Computed binder variants against a carrier domain of probable polyketide synthase 8/35

The target is the carrier domain of probable polyketide synthase 8/35 from Dictyostelium discoideum. Carrier domains of this kind hold the growing product on a flexible arm attached to a conserved serine. The starting binder is a 79-residue helical miniprotein. Every structure here is a model, and every statement about binding is a computed prediction, not a laboratory measurement.

Target sequence: IGNKNIDELFIEKVSELFSTDQSRINKNLRLIDYGADSLIIVQLKNWIDKEIGINLITIKQLQNNTINISIKMILNSL
Starting binder sequence: SEEEEEEVEEALEEILDALDMDINYYRRKGKRDLEELKRKMLEFIELVKPNLRRNGYSDEQIEAIMKAAKEFVEKKLKQ

The two are predicted to dock like this:
């Protein structure tokens, strides 16, 4: 994870999953407020486990927290 | 054990809650392609499996959770 900071990686992945521009991502919204279904959430969860660290955040936490809070939870669990 | 059964039930409940939210969201948007919805729900269930393995559930526990979740999808889409 030395090439980019975690918030940049997270936002890039979220924009990929929503098929949208990174500039359109509002970090103060929850993913479900943005229209994520459970498939998007679990894809993101599995990506986090694979690329950042295993079990740093749960599916429920990703659903219920804003993007900013989710990033903070991941950083605090490292 | 009783603690393991509670953990499995909690994991299943979390999965079913997510599926129910997907159904409600789909209906709220006026979408009526139930085949698409079913396909996405079943894909979600399959993608949960790696998460369950990482959390230490046995193969038997995972198969029970997967079966129950798939049965929920079939039941809900007939309503």
């Amino acid at each position: 994870i030395g090439n980019k900071n975690i918030d940049e990686l997270f936002i890039e992945k979220v924009s990929e999953l929503f098929s949208t521009d990174q500039s359109r991502i509002n970090k103060n919204l929850r993913l479900i407020d943005y229209g994520a279904d459970s498939l998007i959430i679990v894809q993101l969860k599995n990506w986090i486990d694979k690329e950042i660290g295993i079990n740093l955040i749960t599916i429920k936490q990703l659903q219920n927290n804003t993007i900013n809070i989710s990033i903070k939870m991941i950083l605090n669990s490292l | 054990s009783e603690e393991e059964e509670e953990e499995v039930e909690e994991a299943l409940e979390e999965i079913l809650d997510a599926l129910d939210m997907d159904i409600n969201y789909y209906r709220r948007k006026g979408k009526r392609d139930l085949e698409e919805l079913k396909r996405k729900m079943l894909e979600f269930i399959e993608l949960v499996k790696p998460n369950l393995r990482r959390n230490g559930y046995s193969d038997e526990q995972i198969e029970a959770i997967m079966k129950a979740a798939k049965e929920f999808v079939e039941k809900k889409l007939k309503q």

The site combines the target helix running from S38 through L39, V42, Q43 and N46 to D49 with nearby loop residues G35 to D37, I54 and N55, and with I32, I59 and K60. It offers a nonpolar patch at L39 and V42, flanked by acidic D37 and D49. In the starting model, binder helix 1 reached S38 and K60, while helix 2 lay along L39, V42 and N46. Each variant below was built on the best design so far.

1. The first variant carried E14K + E43Q + F44Y + N55F, and the predicted effect was strongly negative. In the starting design, E14 on helix 1 hydrogen-bonded to the backbone of target K60. On helix 2, E43 packed against L39, F44 filled the space between S38, L39 and V42, and N55 hydrogen-bonded to target N55. The model found no dependable pose for the variant, so its new contacts cannot be read. One possible factor is that K14 would bring a positive charge near K60. The starting design remained the best design so far.

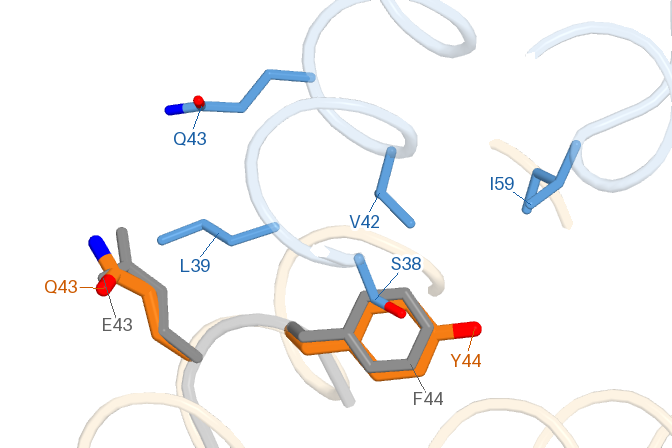
Old side chains are gray, new ones orange and target residues blue: F44Y and E43Q near S38, L39, V42, Q43 and I59. These views use one predicted model apiece and draw its polar contacts as dashes; some don't hold up in repeat predictions, and the text doesn't count them.

2. D22E + V48M was much less likely to bind, by the model. D22, on helix 1, packed on D37 and S38 and hydrogen-bonded to both the side chain and the backbone of S38. V48, on helix 2, only grazed V42. No reliable pose emerged for the variant. Glutamate keeps the negative charge but is longer, which may suit the close approach to S38 poorly. The starting design was kept.

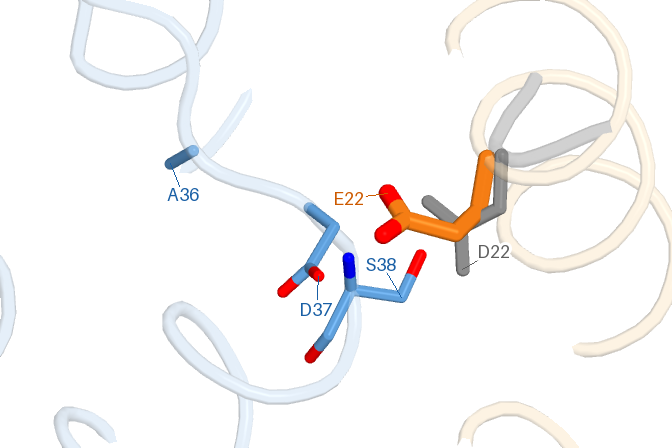
D22E near A36, D37 and S38, with the variant laid onto the earlier design's pose.

3. M21K + D22N + K40E brought a large predicted loss. M21, on helix 1, made only marginal contact with I32, D22 held S38 as before, and K40 on helix 2 formed a salt bridge with D37. The variant's placement was too uncertain to interpret. K40E would set a negative charge opposite acidic D37, a plausible contributor. The best design so far did not change.

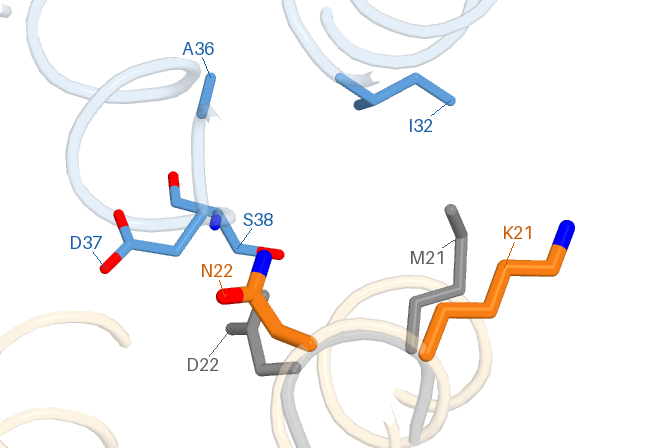
D22N and M21K near I32, A36, D37 and S38, with the variant laid onto the earlier design's pose.

4. Y25F + F44S + P50F was predicted to impair binding severely. Y25, on helix 1, packed on G35, F44 covered S38, L39 and V42, and P50 on helix 2 sat at the margin near N46. The model gave no trustworthy pose. Serine is small and polar, so F44S probably gave up nonpolar cover over L39 and V42. The starting design stayed in place.

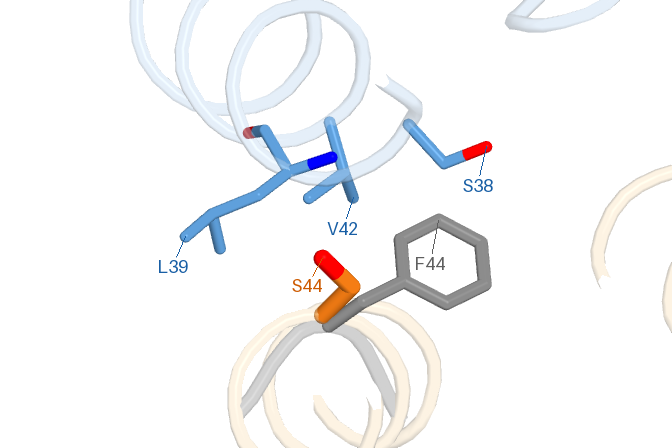
F44S near S38, L39 and V42, with the variant laid onto the earlier design's pose.

5. Y25R + N51S + N55Q came out ahead in the prediction and became the best design so far. Y25 had packed on G35; R25 instead hydrogen-bonded to the backbone of I32 and A36. On helix 2, S51 kept light contact with K45, N46 and D49, while Q55 exchanged a hydrogen bond with target N55 for packing. E14 also gained a hydrogen bond to T58. Arginine's long, polar side chain may suit the exposed loop backbone, though the three mutations were not separated.

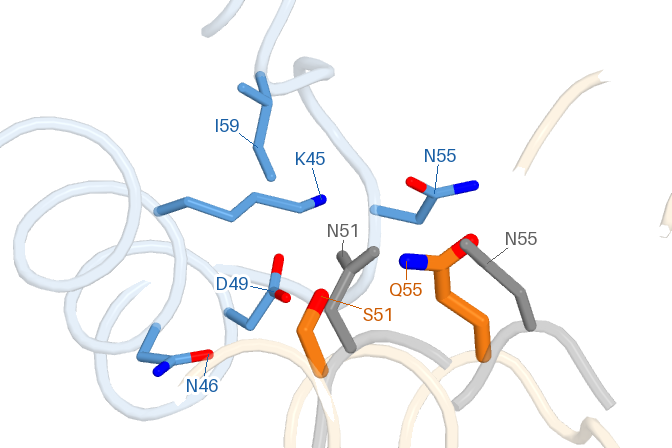
N51S and N55Q near K45, N46, D49, N55 and I59.

6. L19K + E43D + R54K was far behind in the prediction. L19, on helix 1, had no steady target contact. E43 packed on L39, and R54, on helix 2, hydrogen-bonded to N46 and formed a salt bridge with D49. No settled pose was available for the variant. Aspartate is shorter than glutamate, so E43D may have reached L39 less well. The variant was not carried forward.

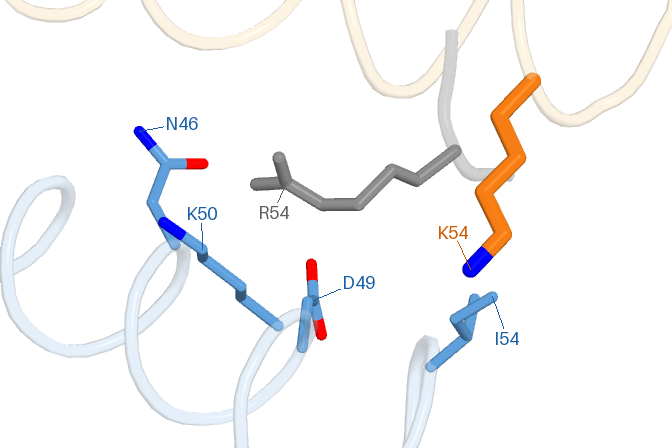
R54K near N46, D49, K50 and I54, with the variant laid onto the earlier design's pose.

7. With D22S + R25A + L47P, the model predicted a heavy loss. D22 was bound to S38, R25 to the backbone of I32 and A36, and L47 on helix 2 packed on V42 while its own backbone hydrogen-bonded to N46. The variant's pose could not be trusted. Proline tends to disrupt helices, a likely problem at position 47. The best design so far stood.

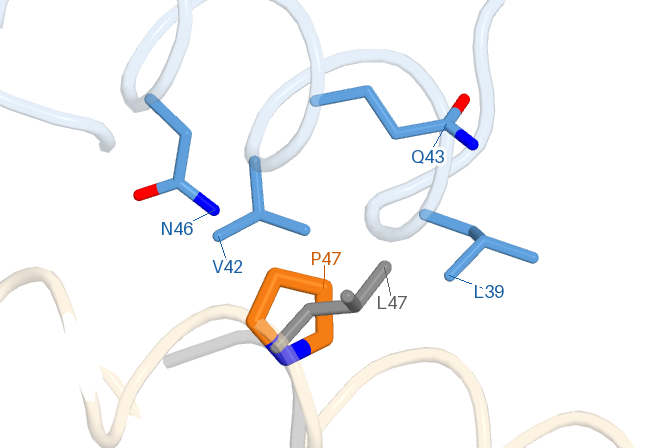
L47P near L39, V42, Q43 and N46, with the variant laid onto the earlier design's pose.

8. M21S + R54K was less likely to bind, by the model. M21 had packed on I32 and Q63, whereas S21 held no steady contact. K54 packed on D49 and I54 but lost R54's hydrogen bond to N46 and salt bridge with D49. The small, polar serine offers little to nonpolar I32, which may account for part of the loss. The variant was set aside.

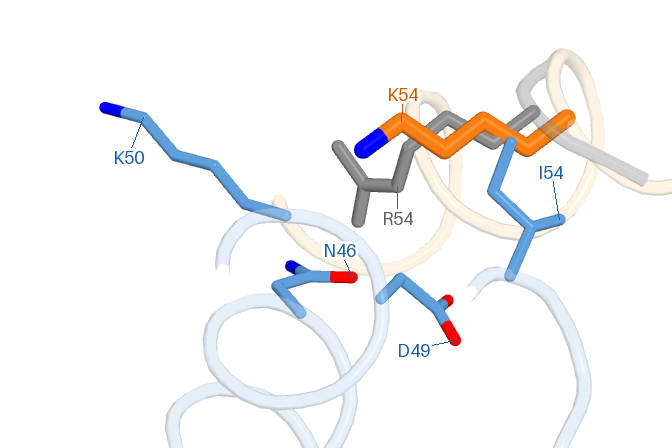
R54K near N46, D49, K50 and I54.

9. M41L + L47N gave a predicted gain and became the best design so far. Residue 41, on helix 2, had no steady target contact before or after. N47 packed on L39 as well as V42, and the backbone hydrogen bond to N46 remained. A polar side chain may be tolerated here because polar N46 lies beside the nonpolar patch.

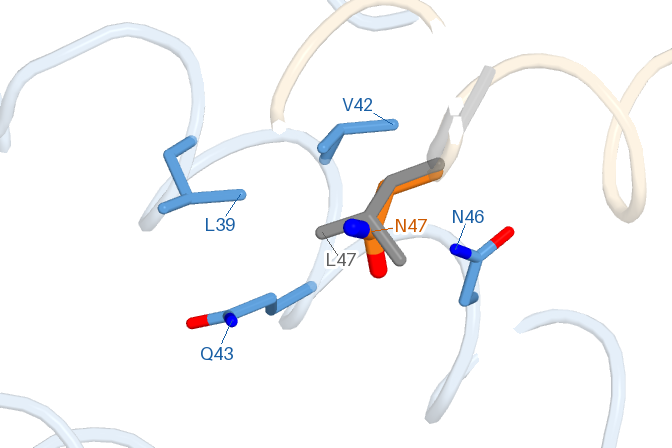
L47N near L39, V42, Q43 and N46.

10. E14K + F44I + V48R + S51H had a strongly negative predicted effect. E14 had bonded to the backbone of I59 and K60, F44 packed on S38, L39, V42 and I59, V48 lay near V42, and S51 hydrogen-bonded to D49. The model could not place the variant with confidence. V48R would bring a charge close to nonpolar V42, one possible cause among four mutations. The previous best was retained.

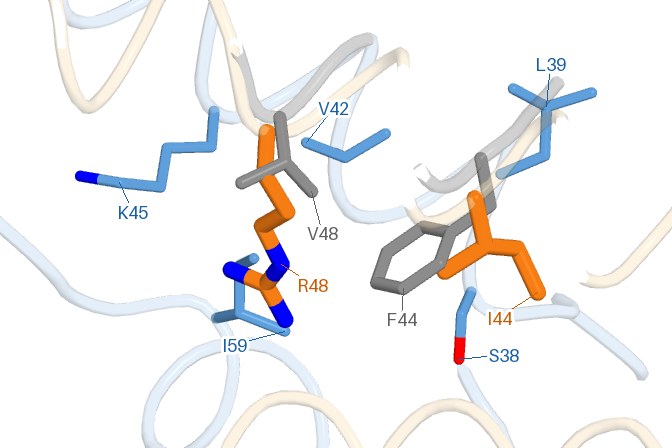
F44I and V48R near S38, L39, V42, K45 and I59, with the variant laid onto the earlier design's pose.

11. N24T + K40R + K78A was predicted to improve binding and became the best design so far. R40 preserved the salt bridge with D37, consistent with a need for positive charge there. Neither residue 24, on helix 1, nor residue 78, on helix 3, had steady target contact in either design. Elsewhere, R54 regained its salt bridge with D49, but E14 and Q55 lost packing on I59 and target N55. The contacts do not show which mutation mattered.

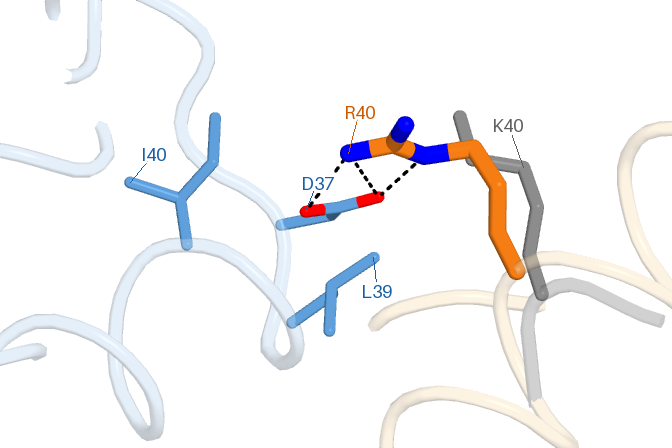
K40R near D37, L39 and I40.

12. R40E + E43I + S51T + R54L was much less likely to bind, by the model. E40 lost the salt bridge with D37, and L54 still packed on D49 and I54 but lost its polar links to N46 and D49. I43 stayed on L39, while T51 gained packing on K45 and a hydrogen bond to D49. Losing positive charge beside two acidic residues probably outweighed those gains. The variant was not adopted.

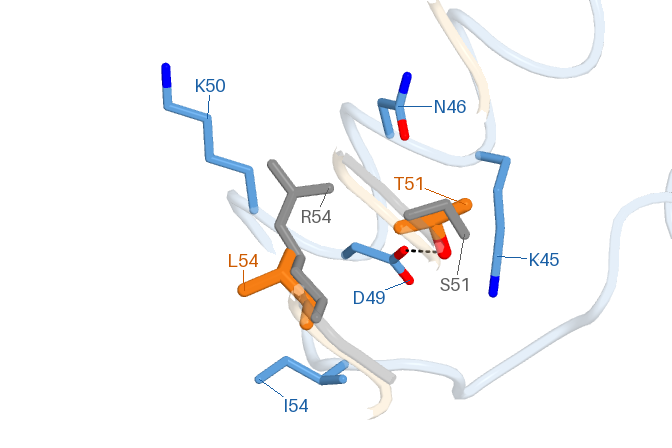
R54L and S51T near K45, N46, D49, K50 and I54.

13. M21F + I45L + N47Q + R54N came out ahead in the prediction and became the best design so far. F21 packed on I32, where M21 had touched Q63. Q47 kept N47's packing on L39 and V42 and the backbone bond to N46. N54 replaced the salt bridge with a hydrogen bond to D49, packed on I54, and made a backbone hydrogen bond to target N55. Residue 45, on helix 2, had no steady contact. Nonpolar, aromatic F21 plausibly suits I32, but its share of the gain is unknown.

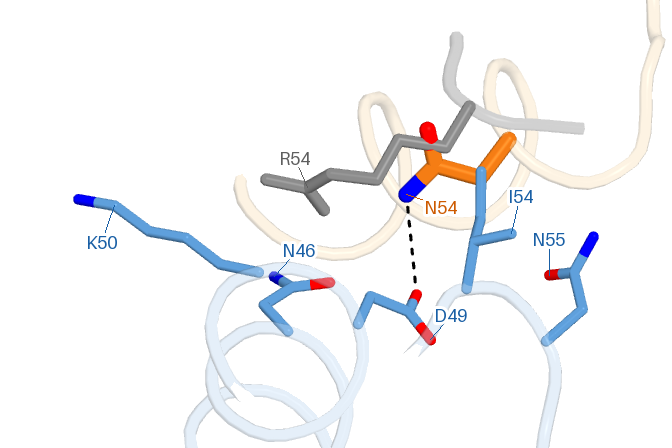
R54N near N46, D49, K50, I54 and N55.

14. R40M + N54F + Q55N produced a large predicted loss. M40 merely skirted D37 where R40 had formed a salt bridge, and F54 packed on D49 and I54 without N54's hydrogen bonds. N55 did gain a hydrogen bond to target N55, and E14 regained bonds to the backbone of I59 and K60. Uncharged methionine cannot pair with D37, a likely part of the loss. The best design so far was unchanged.

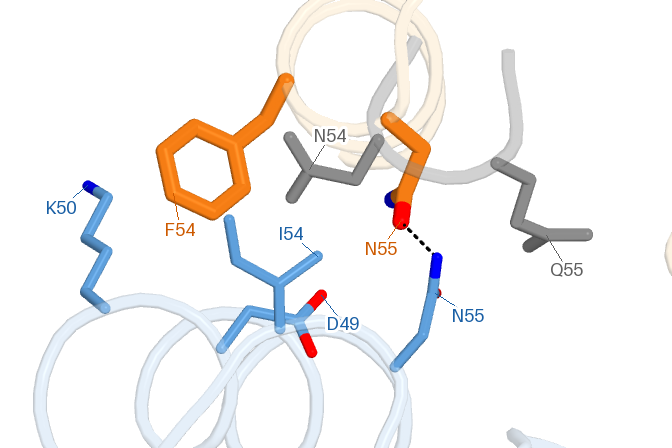
N54F and Q55N near D49, K50, I54 and N55.

15. F21Y + E43N + Q47L fell behind in the prediction. Y21 still packed on I32 and N43 on L39. L47 kept V42 and the backbone bond to N46 but exchanged L39 for Q43. These modest shifts do not clearly explain the loss, though tyrosine's added polar group may suit I32 less well. The variant was dropped.

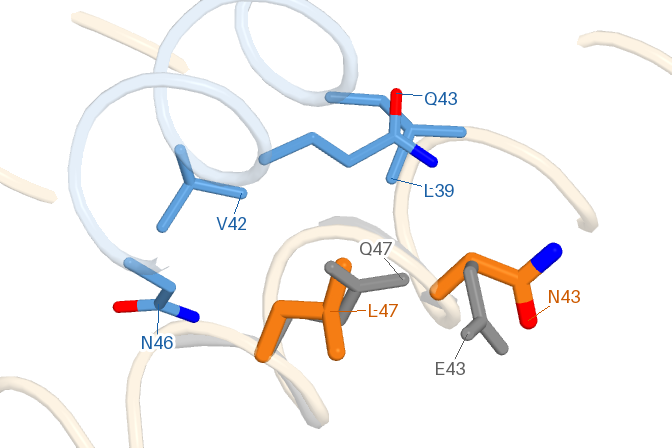
Q47L and E43N near L39, V42, Q43 and N46.

16. R25N + E43T + S51V left the prediction essentially level, so the best design so far was kept. N25 lost R25's hydrogen bonds to the backbone of I32, G35 and A36. T43 still packed on L39, and V51 gained packing on K45 and I59. The nonpolar contact of valine with I59 may have offset the lost bonds.

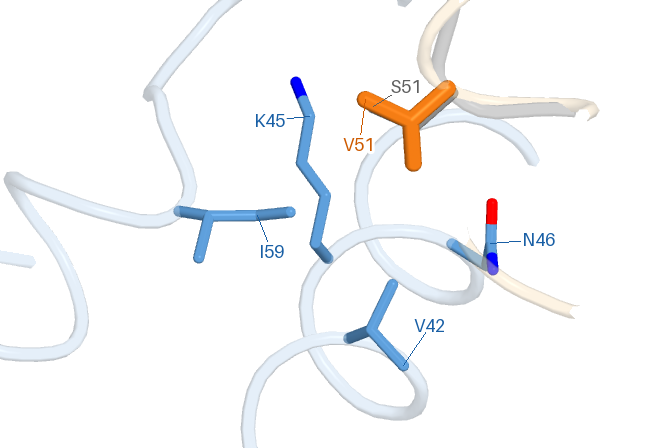
S51V near V42, K45, N46 and I59.

17. E14N + F21N + E43F + Q47Y was predicted to weaken binding. N14 stayed at the fringe of K60, as E14 had, but N21 lost the packing on I32. F43 remained on L39, and Y47 added Q43 to its contacts with L39 and V42. Polar asparagine is a poor match for I32, so extra aromatic surface on helix 2 may not have compensated. The best design so far remained.

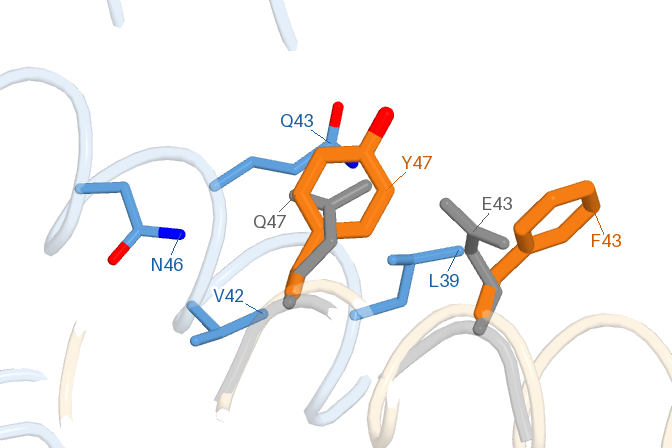
Q47Y and E43F near L39, V42, Q43 and N46.

18. F44H + N54H was much less likely to bind, by the model. F44 had packed on S38, L39 and V42, and N54 had bonded to D49 and target N55. The variant yielded no dependable pose. Histidine is more polar than phenylalanine and probably suits the nonpolar patch less well. It did not replace the best design so far.

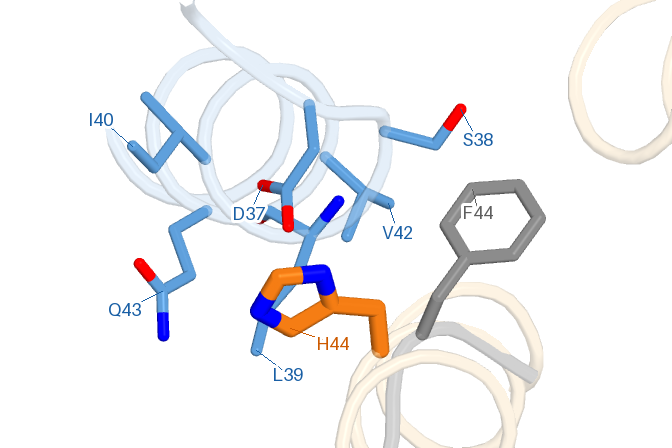
F44H near D37, S38, L39, I40, V42 and Q43, with the variant laid onto the earlier design's pose.

19. D22N + N54V carried a severe predicted loss. D22 had hydrogen-bonded to S38 despite lying close to like-charged D37, and N54 had hydrogen-bonded to D49. The model offered no pose firm enough to read. Valine's side chain cannot hydrogen-bond to D49, a possible factor, but the effect of D22N was not isolated. The variant was rejected.

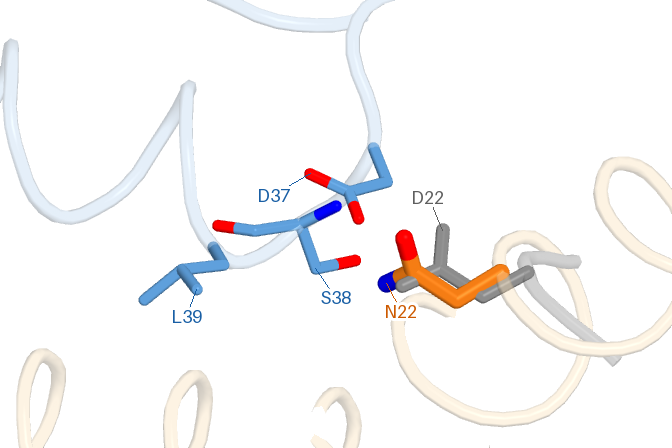
D22N near D37, S38 and L39, with the variant laid onto the earlier design's pose.

The overall best was therefore the design from variant 13, with a large predicted gain over the start and a confidently modelled interface.

Final binder sequence: SEEEEEEVEEALEEILDALDFDITRYRRKGKRDLEELKRRLLEFLEQVKPSLRNQGYSDEQIEAIMKAAKEFVEKKLAQ

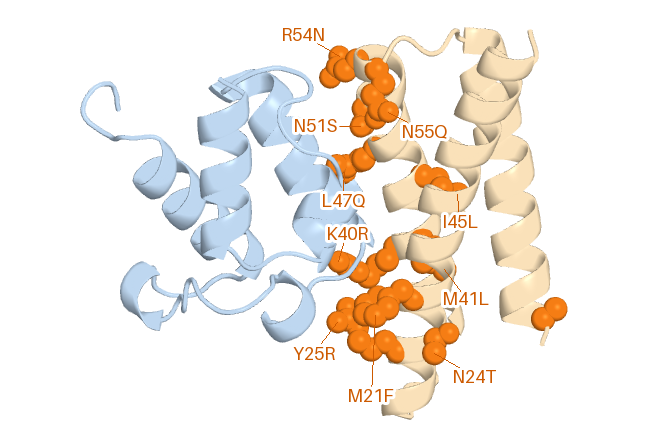
The whole final complex, with the target pale blue, the binder pale orange and the side chains that differ from the start as orange spheres.

The predictions favor a binder that covers the nonpolar patch at L39 and V42 while answering the polar groups around it. F44 is central: tyrosine, serine, isoleucine and histidine all appeared in variants with large predicted losses, though never alone. Beside it, position 47 accepted asparagine and then glutamine in improved designs, whereas variants with leucine restored or with tyrosine fell behind, and proline is best avoided. Position 43 is less clear, since several side chains still packed on L39, and threonine appeared in a variant that held level.

On helix 1, the predictions favor aspartate at 22, facing S38; glutamate, asparagine and serine all came with large losses. Phenylalanine at 21 suits I32, while serine and asparagine lost that contact. Arginine at 25 can reach the loop backbone, but the level result with asparagine suggests it is not essential.

Opposite D37, position 40 calls for a positive charge: lysine and arginine served, while glutamate and methionine accompanied large losses. Position 54 favors a side chain that can hydrogen-bond near D49. Arginine and then asparagine filled that role, while variants with lysine, leucine, phenylalanine, histidine or valine did worse. Because nearly every result came from combined mutations, these preferences remain inferences to be tested one position at a time.